The target was a phage transcriptional activator of the RinA family, or possibly just one domain of it. Its site was a largely helical surface, mixing acidic and hydrophobic side chains, together with neighbouring loop residues. The binder was an antibody Fv.

Target sequence: MAETAEQYFKCYYSGKWEHDLAWRIHDLKYSHSTQDENVGGGRVKNVNTTLNSTIANIAAVEDDKIVRELRHKIETVKNYELSLDDYHVNLLKLRYAKKRHTWINDSNRLYKSVRQCQSDLKAIKDDFTQSVLFQPVENSTP

Starting antibody: VH: QVQLLESGAVLARPGTSVKISCKASGFSVSNNNMHWVKQRPGQGLEWIGGNYPQLGKIMYDPKFQGRVTITADTSTSTVFMELSSLRSEDTAVYYCARLKLFSLQYWGQGTLVTVSS VL: DIQMTQSPSSLSASVGDRVTITCKASQDIGDRLSWYQQKPEKAPKSLIYYASNLQDGVPSRFSGSGSGTDYTLTISSLQPEDFATYYCLQFYKNPLTFGGGTKVEIK

Predicted structure:
């Protein structure tokens, strides 16, 4: 199923997708070479075998479906963010931070009422859904 | 500062084409939805079309489909609207505007196109 | 296409009056609606976005309300600079469609 605007912002601003990307790249680069390397008794390791394995794994990273999908999702939010002013970017960063914040604390930092901030976040999610994800938005949200 | 500056007024003959420019400053046209609105003298506002760069699409009101082409040049930060096969009812002011969060927040000053025989 | 029926088409009012302008959509547009003010020979100016959010720099006497198909712009106490033509615009579905406009004139 397609990710929602909520999931995009949650996973992007918490750092989850950057972390998952870094983990996947590391796994692809080093999954075989480190354990298969001839590291015997602290002597000189086989530099040519390690280099060849790393070069081949770097090429596999660029072709990897999960890497491509994560990069695309991260870039999608980054490009959308560039269309927003500082207030709306800061609203997203505060509301989707890894640590939970109250609406009162976030609205005070943004110098806006809680009602205004809540309405602006709803507008951002609807805009992202309709203009970026090209998905139907719910008309009767509470 | 966000600013949209449109090209100057045009006097055109029926059956010809016109190309209007809209130079943006203070933001990148490659990441922003730029739209065009028509207003005939003494009449209301009418949406022509707009780009949706994150969707990779340009959308038009069907009434203008086939006669209007919207393009952009990111190197000059300029959006264009070309209207062909001009008719007398195309005499109007043409606005460019930036769409953000369900609002046309920033507008060009408008370009008057006069079509006369 | 979504039709936006704006009413009244014109009205006369005095400074200090409460003015109410409505837009009715032919289907539910889920608050994807904005309000504009236009003075003669000028580009429109955005007043309200997302049905009820006041644009920065717009006086608090302007407010937007409504949901679903029925939306309202209210000017709580009309000022001399508010005599203008007002438009709504829906963003729910392309083509984007304006209401027909409401000309607010001095009584």
């Amino acid at each position: 199923m397609a990710e929602t605007a909520e999931q995009y912002f949650k996973c992007y601003y918490s750092g989850k997708w950057e972390h998952d990307l870094a983990w996947r790249i590391h796994d692809l680069k080093y999954s075989h070479s480190t354990q298969d390397e001839n590291v015997g008794g602290g002597r000189v390791k086989n530099v040519n075998t390690t280099l060849n394995s790393t070069i081949a794994n770097i090429a596999a990273v660029e072709d990897d479906k999960i890497v491509r999908e994560l990069r695309h999702k991260i870039e999608t939010v980054k490009n959308y963010e560039l269309s927003l002013d500082d207030y709306h970017v800061n609203l997203l960063k505060l509301r989707y931070a890894k640590k939970r914040h109250t609406w009162i604390n976030d609205s005070n930092r943004l110098y806006k009422s809680v009602r205004q901030c809540q309405s602006d976040l709803k507008a951002i999610k609807d805009d992202f859904t309709q203009s970026v994800l090209f998905q139907p938005v719910e008309n009767s949200t509470p | 500062q966000v600013q949209l500056l449109e090209s100057g007024a045009v006097l055109a003959r029926p059956g010809t084409s016109v190309k209007i420019s809209c130079k943006a400053s203070g933001f990148s046209v490659s990441n922003n939805n730029m739209h065009w609105v028509k207003q005939r003298p003494g009449q209301g506002l009418e949406w022509i079309g707009g780009n949706y760069p994150q969707l990779g699409k340009i959308m038009y009101d069907p009434k203008f489909q086939g006669r209007v082409t919207i393009t952009a040049d990111t190197s000059t930060s300029t959006v264009f609207m070309e209207l062909s096969s001009l008719r007398s009812e195309d005499t109007a002011v043409y606005y460019c505007a930036r769409l953000k969060l369900f609002s046309l927040q920033y507008w060009g000053q408008g370009t008057l196109v006069t079509v006369s025989s | 296409d979504i039709q936006m029926t704006q009413s009244p088409s014109s009205l006369s009012a005095s400074v200090g009056d409460r003015v109410t302008i409505t837009c009715k959509a032919s289907q539910d547009i889920g608050d994807r609606l904005s309000w504009y003010q236009q003075k003669p020979e000028k580009a429109p100016k955005s007043l309200i976005y997302y049905a009820s959010n006041l644009q920065d720099g717009v006086p608090s006497r302007f407010s937007g309300s409504g949901s679903g198909t029925d939306y309202t712009l209210t000017i709580s106490s009309l000022q001399p600079e508010d005599f203008a033509t007002y438009y709504c615009l829906q963003f729910y579905k392309n083509p984007l469609t304006f209401g027909g406009g409401t000309k607010v004139e001095i009584k």

Numbering runs sequentially along each chain rather than following an antibody scheme. H: and L: mark the antibody's heavy and light chains, and unprefixed residues belong to the target. Every structure and every effect on binding here came from computation, not experiment. Each design was built on, and compared with, the best so far: the incumbent.

## Design 1: H:Q54F, H:F102L, L:F91L

As a result of H:Q54F, H:F102L and L:F91L, predicted affinity increased, and this became the incumbent. In CDR-H2, H:Phe54 gave up glutamine's hydrogen bond to the Asn79 backbone but lay against Thr76 as well as Asn79, Tyr80 and Val132. In CDR-H3, H:Leu102 added a backbone hydrogen bond to Asp127, while L:Leu91 kept its backbone bond to Gln130. Fuller nonpolar contact may have helped, though credit could not be assigned.

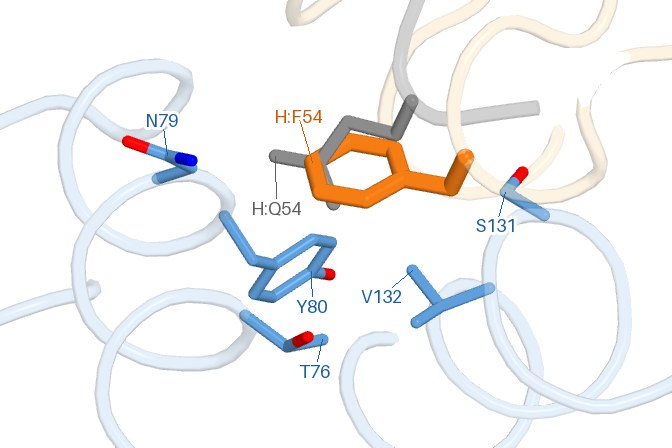
H:Q54F beside Thr76, Asn79, Tyr80 and Val132, with the old side chain gray, the new one orange and target residues blue. Dashes in these pictures mark polar contacts in a single prediction; the discussion ignores those that don't recur across predictions.

## Design 2: H:F54Y, L:Y92I

Edited by H:F54Y and L:Y92I, the antibody was predicted to bind about as strongly. H:Tyr54 traded packing on Tyr80 for a hydrogen bond to its backbone. In CDR-L3, where tyrosine had only grazed Gln130, L:Ile92 made a backbone-to-backbone bond with Val137. The new bonds brought no net gain, and the incumbent stayed.

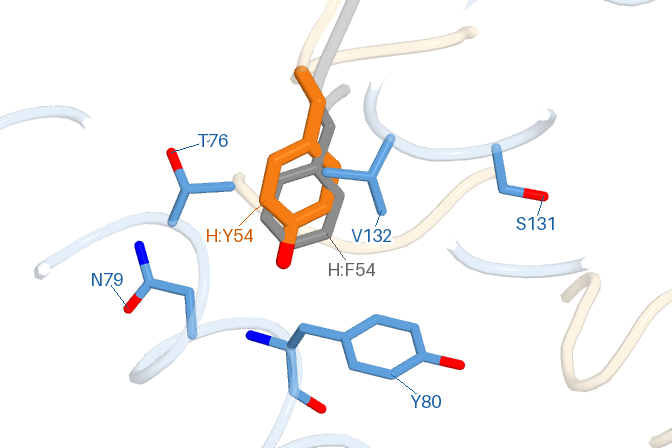
H:F54Y with Thr76, Asn79, Tyr80 and Val132.

## Design 3: H:N32I, H:L101H

Carrying H:N32I and H:L101H, the antibody was predicted to bind far worse than the incumbent, and it could not be placed reliably on the target. H:Asn32 had only brushed Ser83, whereas H:Leu101 had nestled against His88 and Ile124. A polar imidazole may have suited that partly hydrophobic spot poorly.

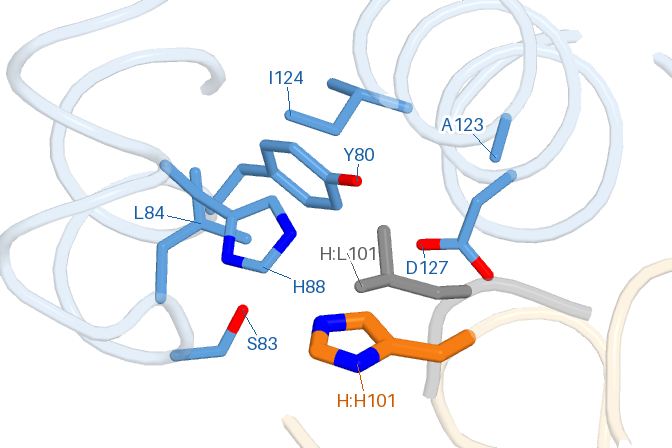
H:L101H near Leu84, His88, Ile124 and Asp127.

## Design 4: H:N31T, H:K100E, L:K93H

Modeling suggested that, upon H:N31T, H:K100E and L:K93H, the antibody lost much of its affinity, leaving no trustworthy complex. H:Asn31 had touched Asn79, H:Lys100 had bonded to the Ser83 backbone, and L:Lys93 had lacked a steady partner. Glutamate near Asp85 and Asp127 was a plausible culprit, through charge repulsion.

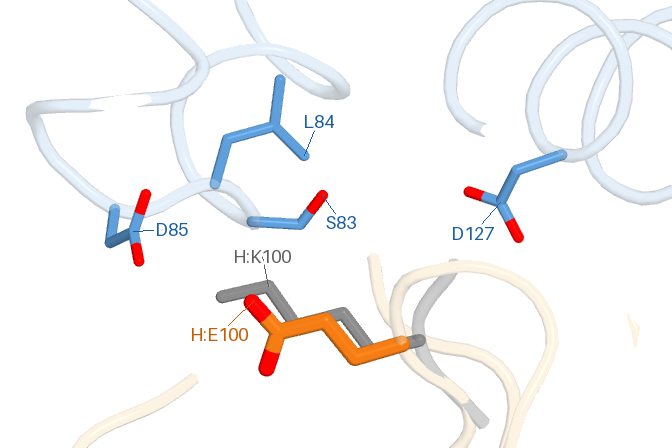
H:K100E, laid onto the earlier design's pose, with Ser83, Asp85 and Asp127.

## Design 5: H:F54I, H:K57R

With H:F54I and H:K57R, computed affinity held, and the incumbent remained. H:Ile54 lost Thr76 but still covered Asn79, Tyr80 and Val132, so an aromatic ring seemed dispensable here. Neither lysine nor arginine at H:57 engaged the target steadily.

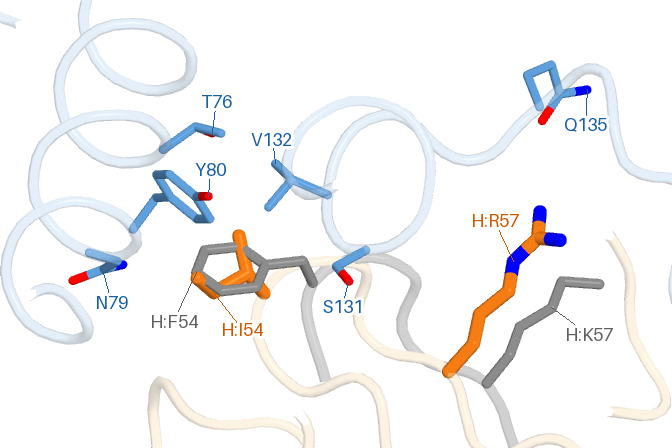
H:F54I and H:K57R with Asn79, Tyr80, Val132 and Gln135.

## Design 6: H:L102H, L:R32S

Once given H:L102H and L:R32S, the antibody was expected to bind much less strongly. H:His102 still rested on Asp126 and Asp127, exchanging the backbone bond to Asp127 for a bond to the Asp126 backbone. In CDR-L1, serine hardly reached Asp126, where L:Arg32 had formed a salt bridge. Losing that charge pair was the likelier cause.

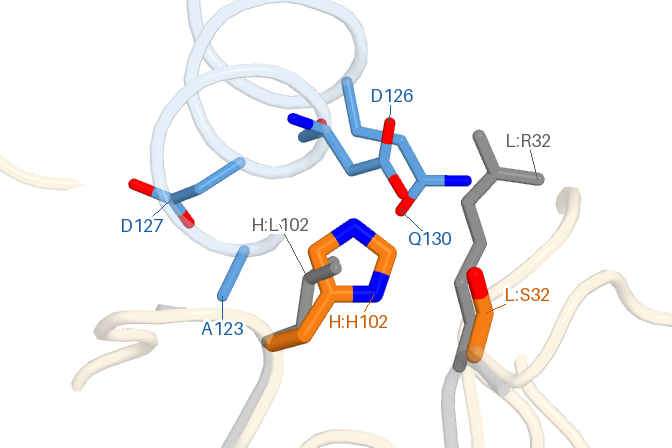
H:L102H and L:R32S around Asp126, Asp127 and Gln130.

## Design 7: H:K57R, L:N94W

Bearing H:K57R and L:N94W, the antibody bound like the incumbent in the model and did not replace it. H:Arg57 again found no lasting partner. L:Trp94 reached Phe134 and Pro136, which asparagine had not. An indole suits such nonpolar neighbours, so the contacts did not explain the flat result.

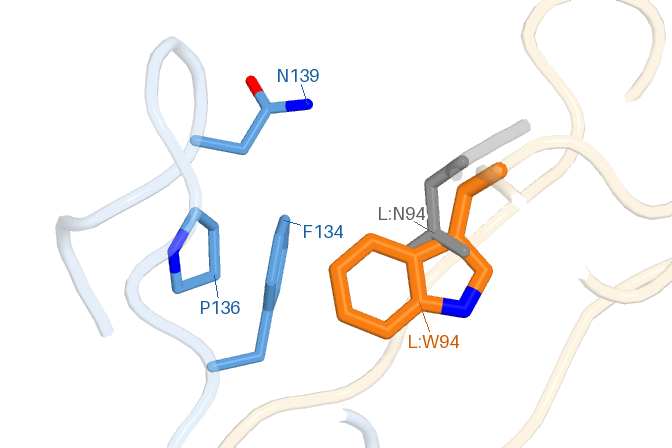
L:N94W with Phe134 and Pro136.

## Design 8: H:K100G, H:L102F

Modeling indicated that, after H:K100G and H:L102F, the antibody retained its affinity, so the incumbent stood. Glycine dropped the bond to the Ser83 backbone. H:Phe102 gained contact with Gln130, but both H:101 and H:102 lost their backbone bonds to Asp127. The lysine's positive charge was apparently not essential.

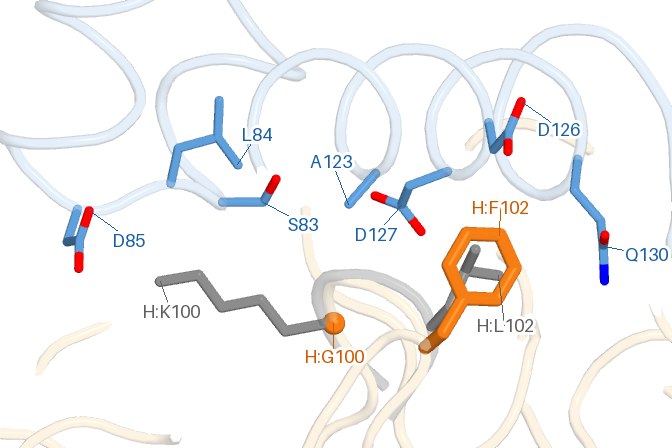
H:K100G and H:L102F with Ser83, Asp126, Asp127 and Gln130.

## Design 9: H:N31Q, H:F54I, H:L55I

Following H:N31Q, H:F54I and H:L55I, predicted affinity decreased. H:Gln31 added a hydrogen bond to Asn79, and H:Ile55 touched Phe134 as leucine had. However, H:Ile54 now met only Val132. Since it had been tolerated in design 5, the accompanying substitutions may have shifted it away from Asn79 and Tyr80.

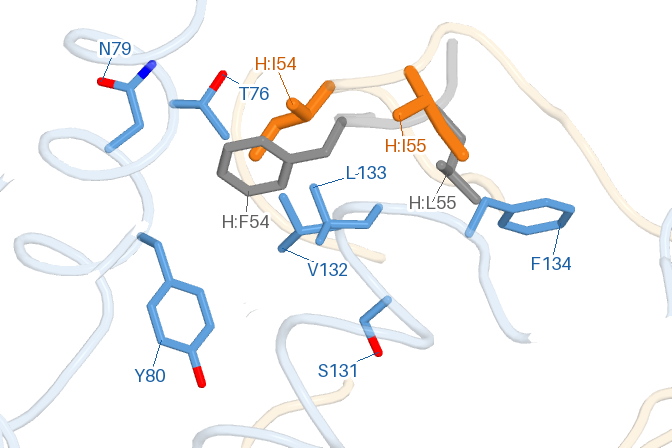
H:F54I and H:L55I near Asn79, Tyr80, Val132 and Phe134.

## Design 10: H:L55N, H:K100L

Altered by H:L55N and H:K100L, the antibody was predicted to bind more strongly, making it the new incumbent. H:Asn55 stayed against Phe134 and added a hydrogen bond to the Val132 backbone, which leucine's side chain cannot make. H:Leu100 packed against Ser83 in place of lysine's hydrogen bond. Nearby, H:Tyr52 settled onto Ser131 and Phe134. Either substitution could have supplied the gain.

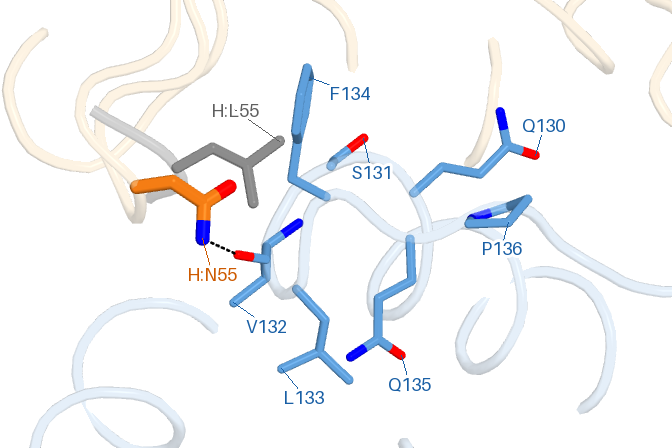
H:L55N beside Ser131, Val132 and Phe134.

## Design 11: L:R32E, L:D56S

With L:R32E and L:D56S aboard, the antibody was computed to bind far worse, and no dependable binding mode emerged. L:Arg32 had paired with Asp126, touched Val137 and bonded to Asn139 and the Glu138 backbone. Removing L:Asp56 from beside Asp85 should have eased repulsion, so suspicion fell on the glutamate facing Asp126.

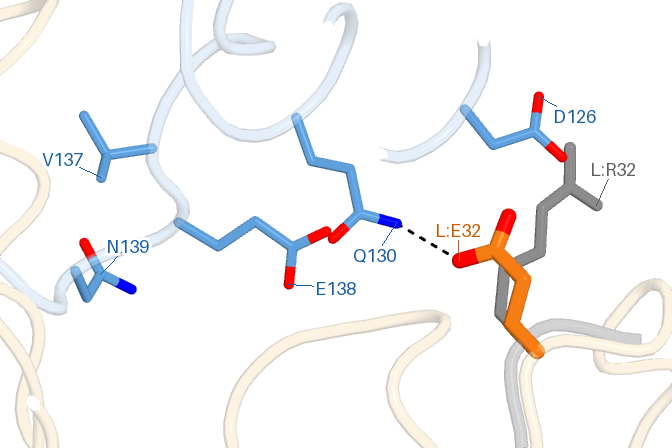
L:R32E with Asp126, Val137, Glu138 and Asn139.

## Design 12: H:F54W, L:N94W

Modeling suggested that, upon H:F54W and L:N94W, the antibody gained affinity, and it took over as incumbent. H:Trp54 met the same Thr76, Asn79, Tyr80 and Val132 with a broader ring. L:Trp94 lay on Gln130 and Phe134, where asparagine had made no steady contact. More buried surface probably helped, though L:N94W had brought no evident gain in design 7's different setting.

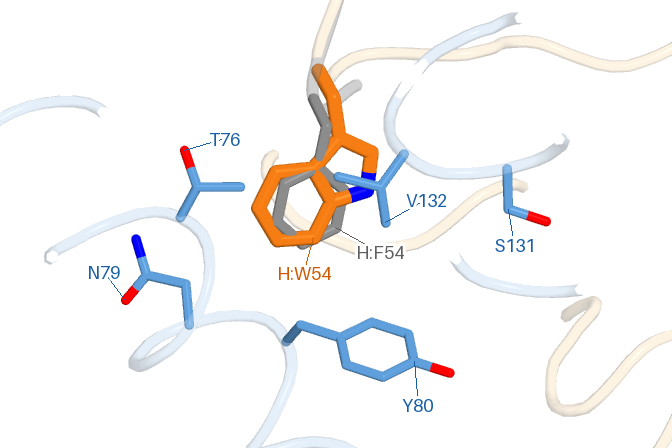
H:F54W against Thr76, Asn79, Tyr80 and Val132.

## Design 13: H:N33H, H:L101I, L:Y92G

As a result of H:N33H, H:L101I and L:Y92G, modelled affinity fell sharply. In CDR-H1, H:His33 touched Ser131 but lost asparagine's bond to its backbone. H:Ile101 kept Leu84 and His88 but exchanged Ile124 for Ala123, perhaps because its earlier branching fitted less well. L:Gly92 abandoned tyrosine's contacts with Val137, Glu138 and Asn139.

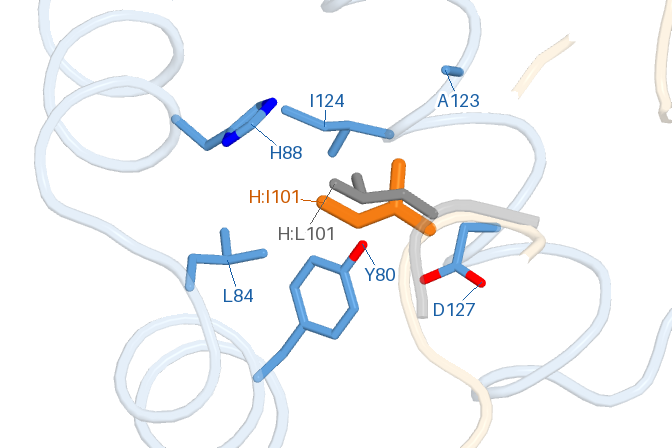
H:L101I among Leu84, His88, Ala123 and Ile124.

## Design 14: H:N55I, L:G30R, L:D31N

Edited by H:N55I, L:G30R and L:D31N, the antibody was expected to bind less strongly. H:55 still touched Phe134, and L:31 remained unengaged. L:Arg30 bonded to Asn139 and the Glu138 backbone, but L:Arg32 lost its own bond to that backbone, so the arginines may have competed. Isoleucine at H:55, also present in design 9, was another suspect.

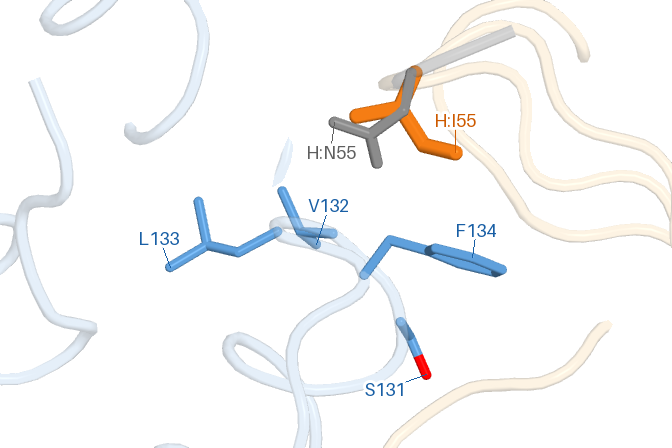
H:N55I near Val132 and Phe134.

## Design 15: H:L100Q, H:L102F

Carrying H:L100Q and H:L102F, the antibody was predicted to bind worse than the incumbent. H:Gln100 replaced packing on Ser83 and Leu84 with a bond to the Ser83 backbone. H:Phe102 kept leucine's neighbours but lost the backbone bond to Asp127, and H:Leu101 slipped off Leu84. Reduced hydrophobic cover of Leu84 may have been the cost.

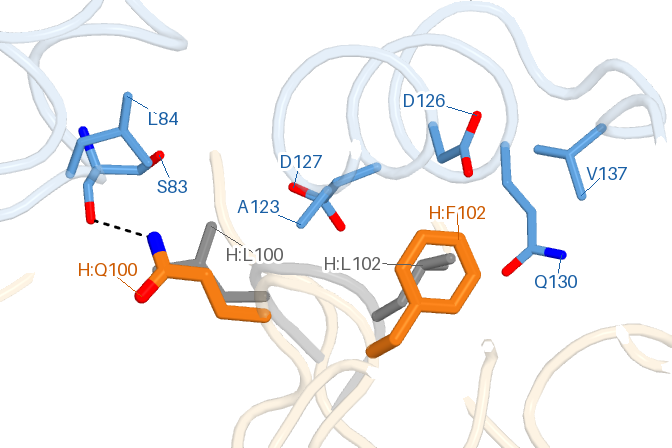
H:L100Q and H:L102F with Ser83, Leu84, Asp126 and Asp127.

## Design 16: H:K57M, L:Y92G

Modeling indicated that, upon H:K57M and L:Y92G, the antibody kept its affinity, without displacing the incumbent. Methionine leaned on Phe134 as lysine by then did. L:Gly92 lost most contact with the Val137–Asn139 loop, while L:Trp94 picked up Gln135. The tyrosine thus looked expendable, pointing to the heavy-chain substitutions in design 13's loss.

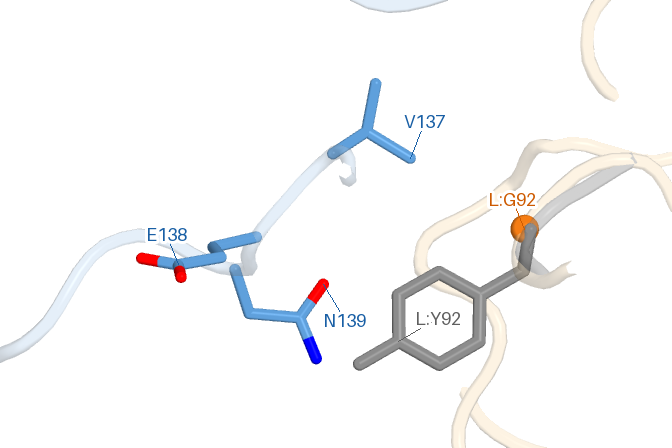
L:Y92G beside Val137, Glu138 and Asn139.

## Design 17: L:Y50M, L:N53D

With L:Y50M and L:N53D in CDR-L2, predicted affinity dropped. L:Met50 kept Lys122 and Ala123 but lost tyrosine's packing and hydrogen bond with Asp126. L:Asn53 had bonded to Gln116, Ser119 and Asp120; aspartate kept only Ser119 and put a negative charge beside Asp120. Both substitutions removed hydrogen-bond donors facing acidic residues, a likely explanation.

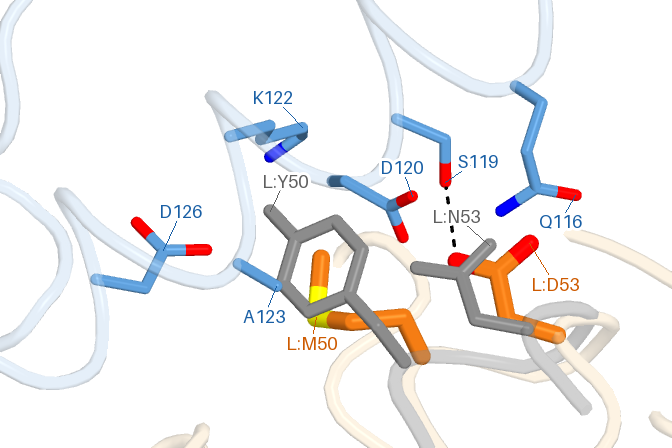
L:Y50M and L:N53D with Ser119, Asp120, Lys122 and Asp126.

## What the target wanted

The overall best was design 12, predicted to bind far better than the start, with a confidently modelled interface. It carried H:Q54W, H:L55N, H:K100L, H:F102L, L:F91L and L:N94W.

Final antibody: VH: QVQLLESGAVLARPGTSVKISCKASGFSVSNNNMHWVKQRPGQGLEWIGGNYPWNGKIMYDPKFQGRVTITADTSTSTVFMELSSLRSEDTAVYYCARLLLLSLQYWGQGTLVTVSS VL: DIQMTQSPSSLSASVGDRVTITCKASQDIGDRLSWYQQKPEKAPKSLIYYASNLQDGVPSRFSGSGSGTDYTLTISSLQPEDFATYYCLQLYKWPLTFGGGTKVEIK

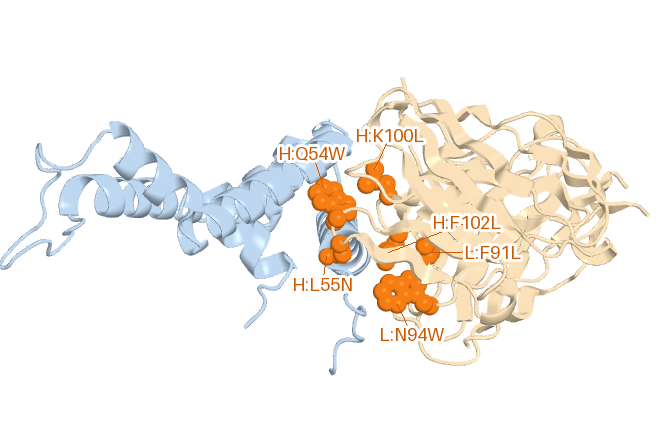
The final complex, with the target pale blue, the antibody pale orange and side chains that differ from the start as orange spheres.

Because substitutions always came in groups, these preferences remained inferences. The predictions favored a large hydrophobic side chain at H:54, spanning Thr76, Asn79, Tyr80 and Val132. They favored leucines at H:100 to H:102, covering Leu84, His88 and Ile124, with backbone bonds to Asp127. Around Ser131 and Phe134, asparagines at H:33 and H:55 and tryptophan at L:94 fitted the best design, while H:57 and L:92 tolerated change.

On the acidic face, the predictions favored positive charge and hydrogen-bond donors: L:Arg32 and L:Tyr50 for Asp126, and L:Asn53 for Asp120. They argued against acidic side chains at H:100, L:32 or L:53, against replacing H:Leu101, and against giving up the salt bridge to Asp126.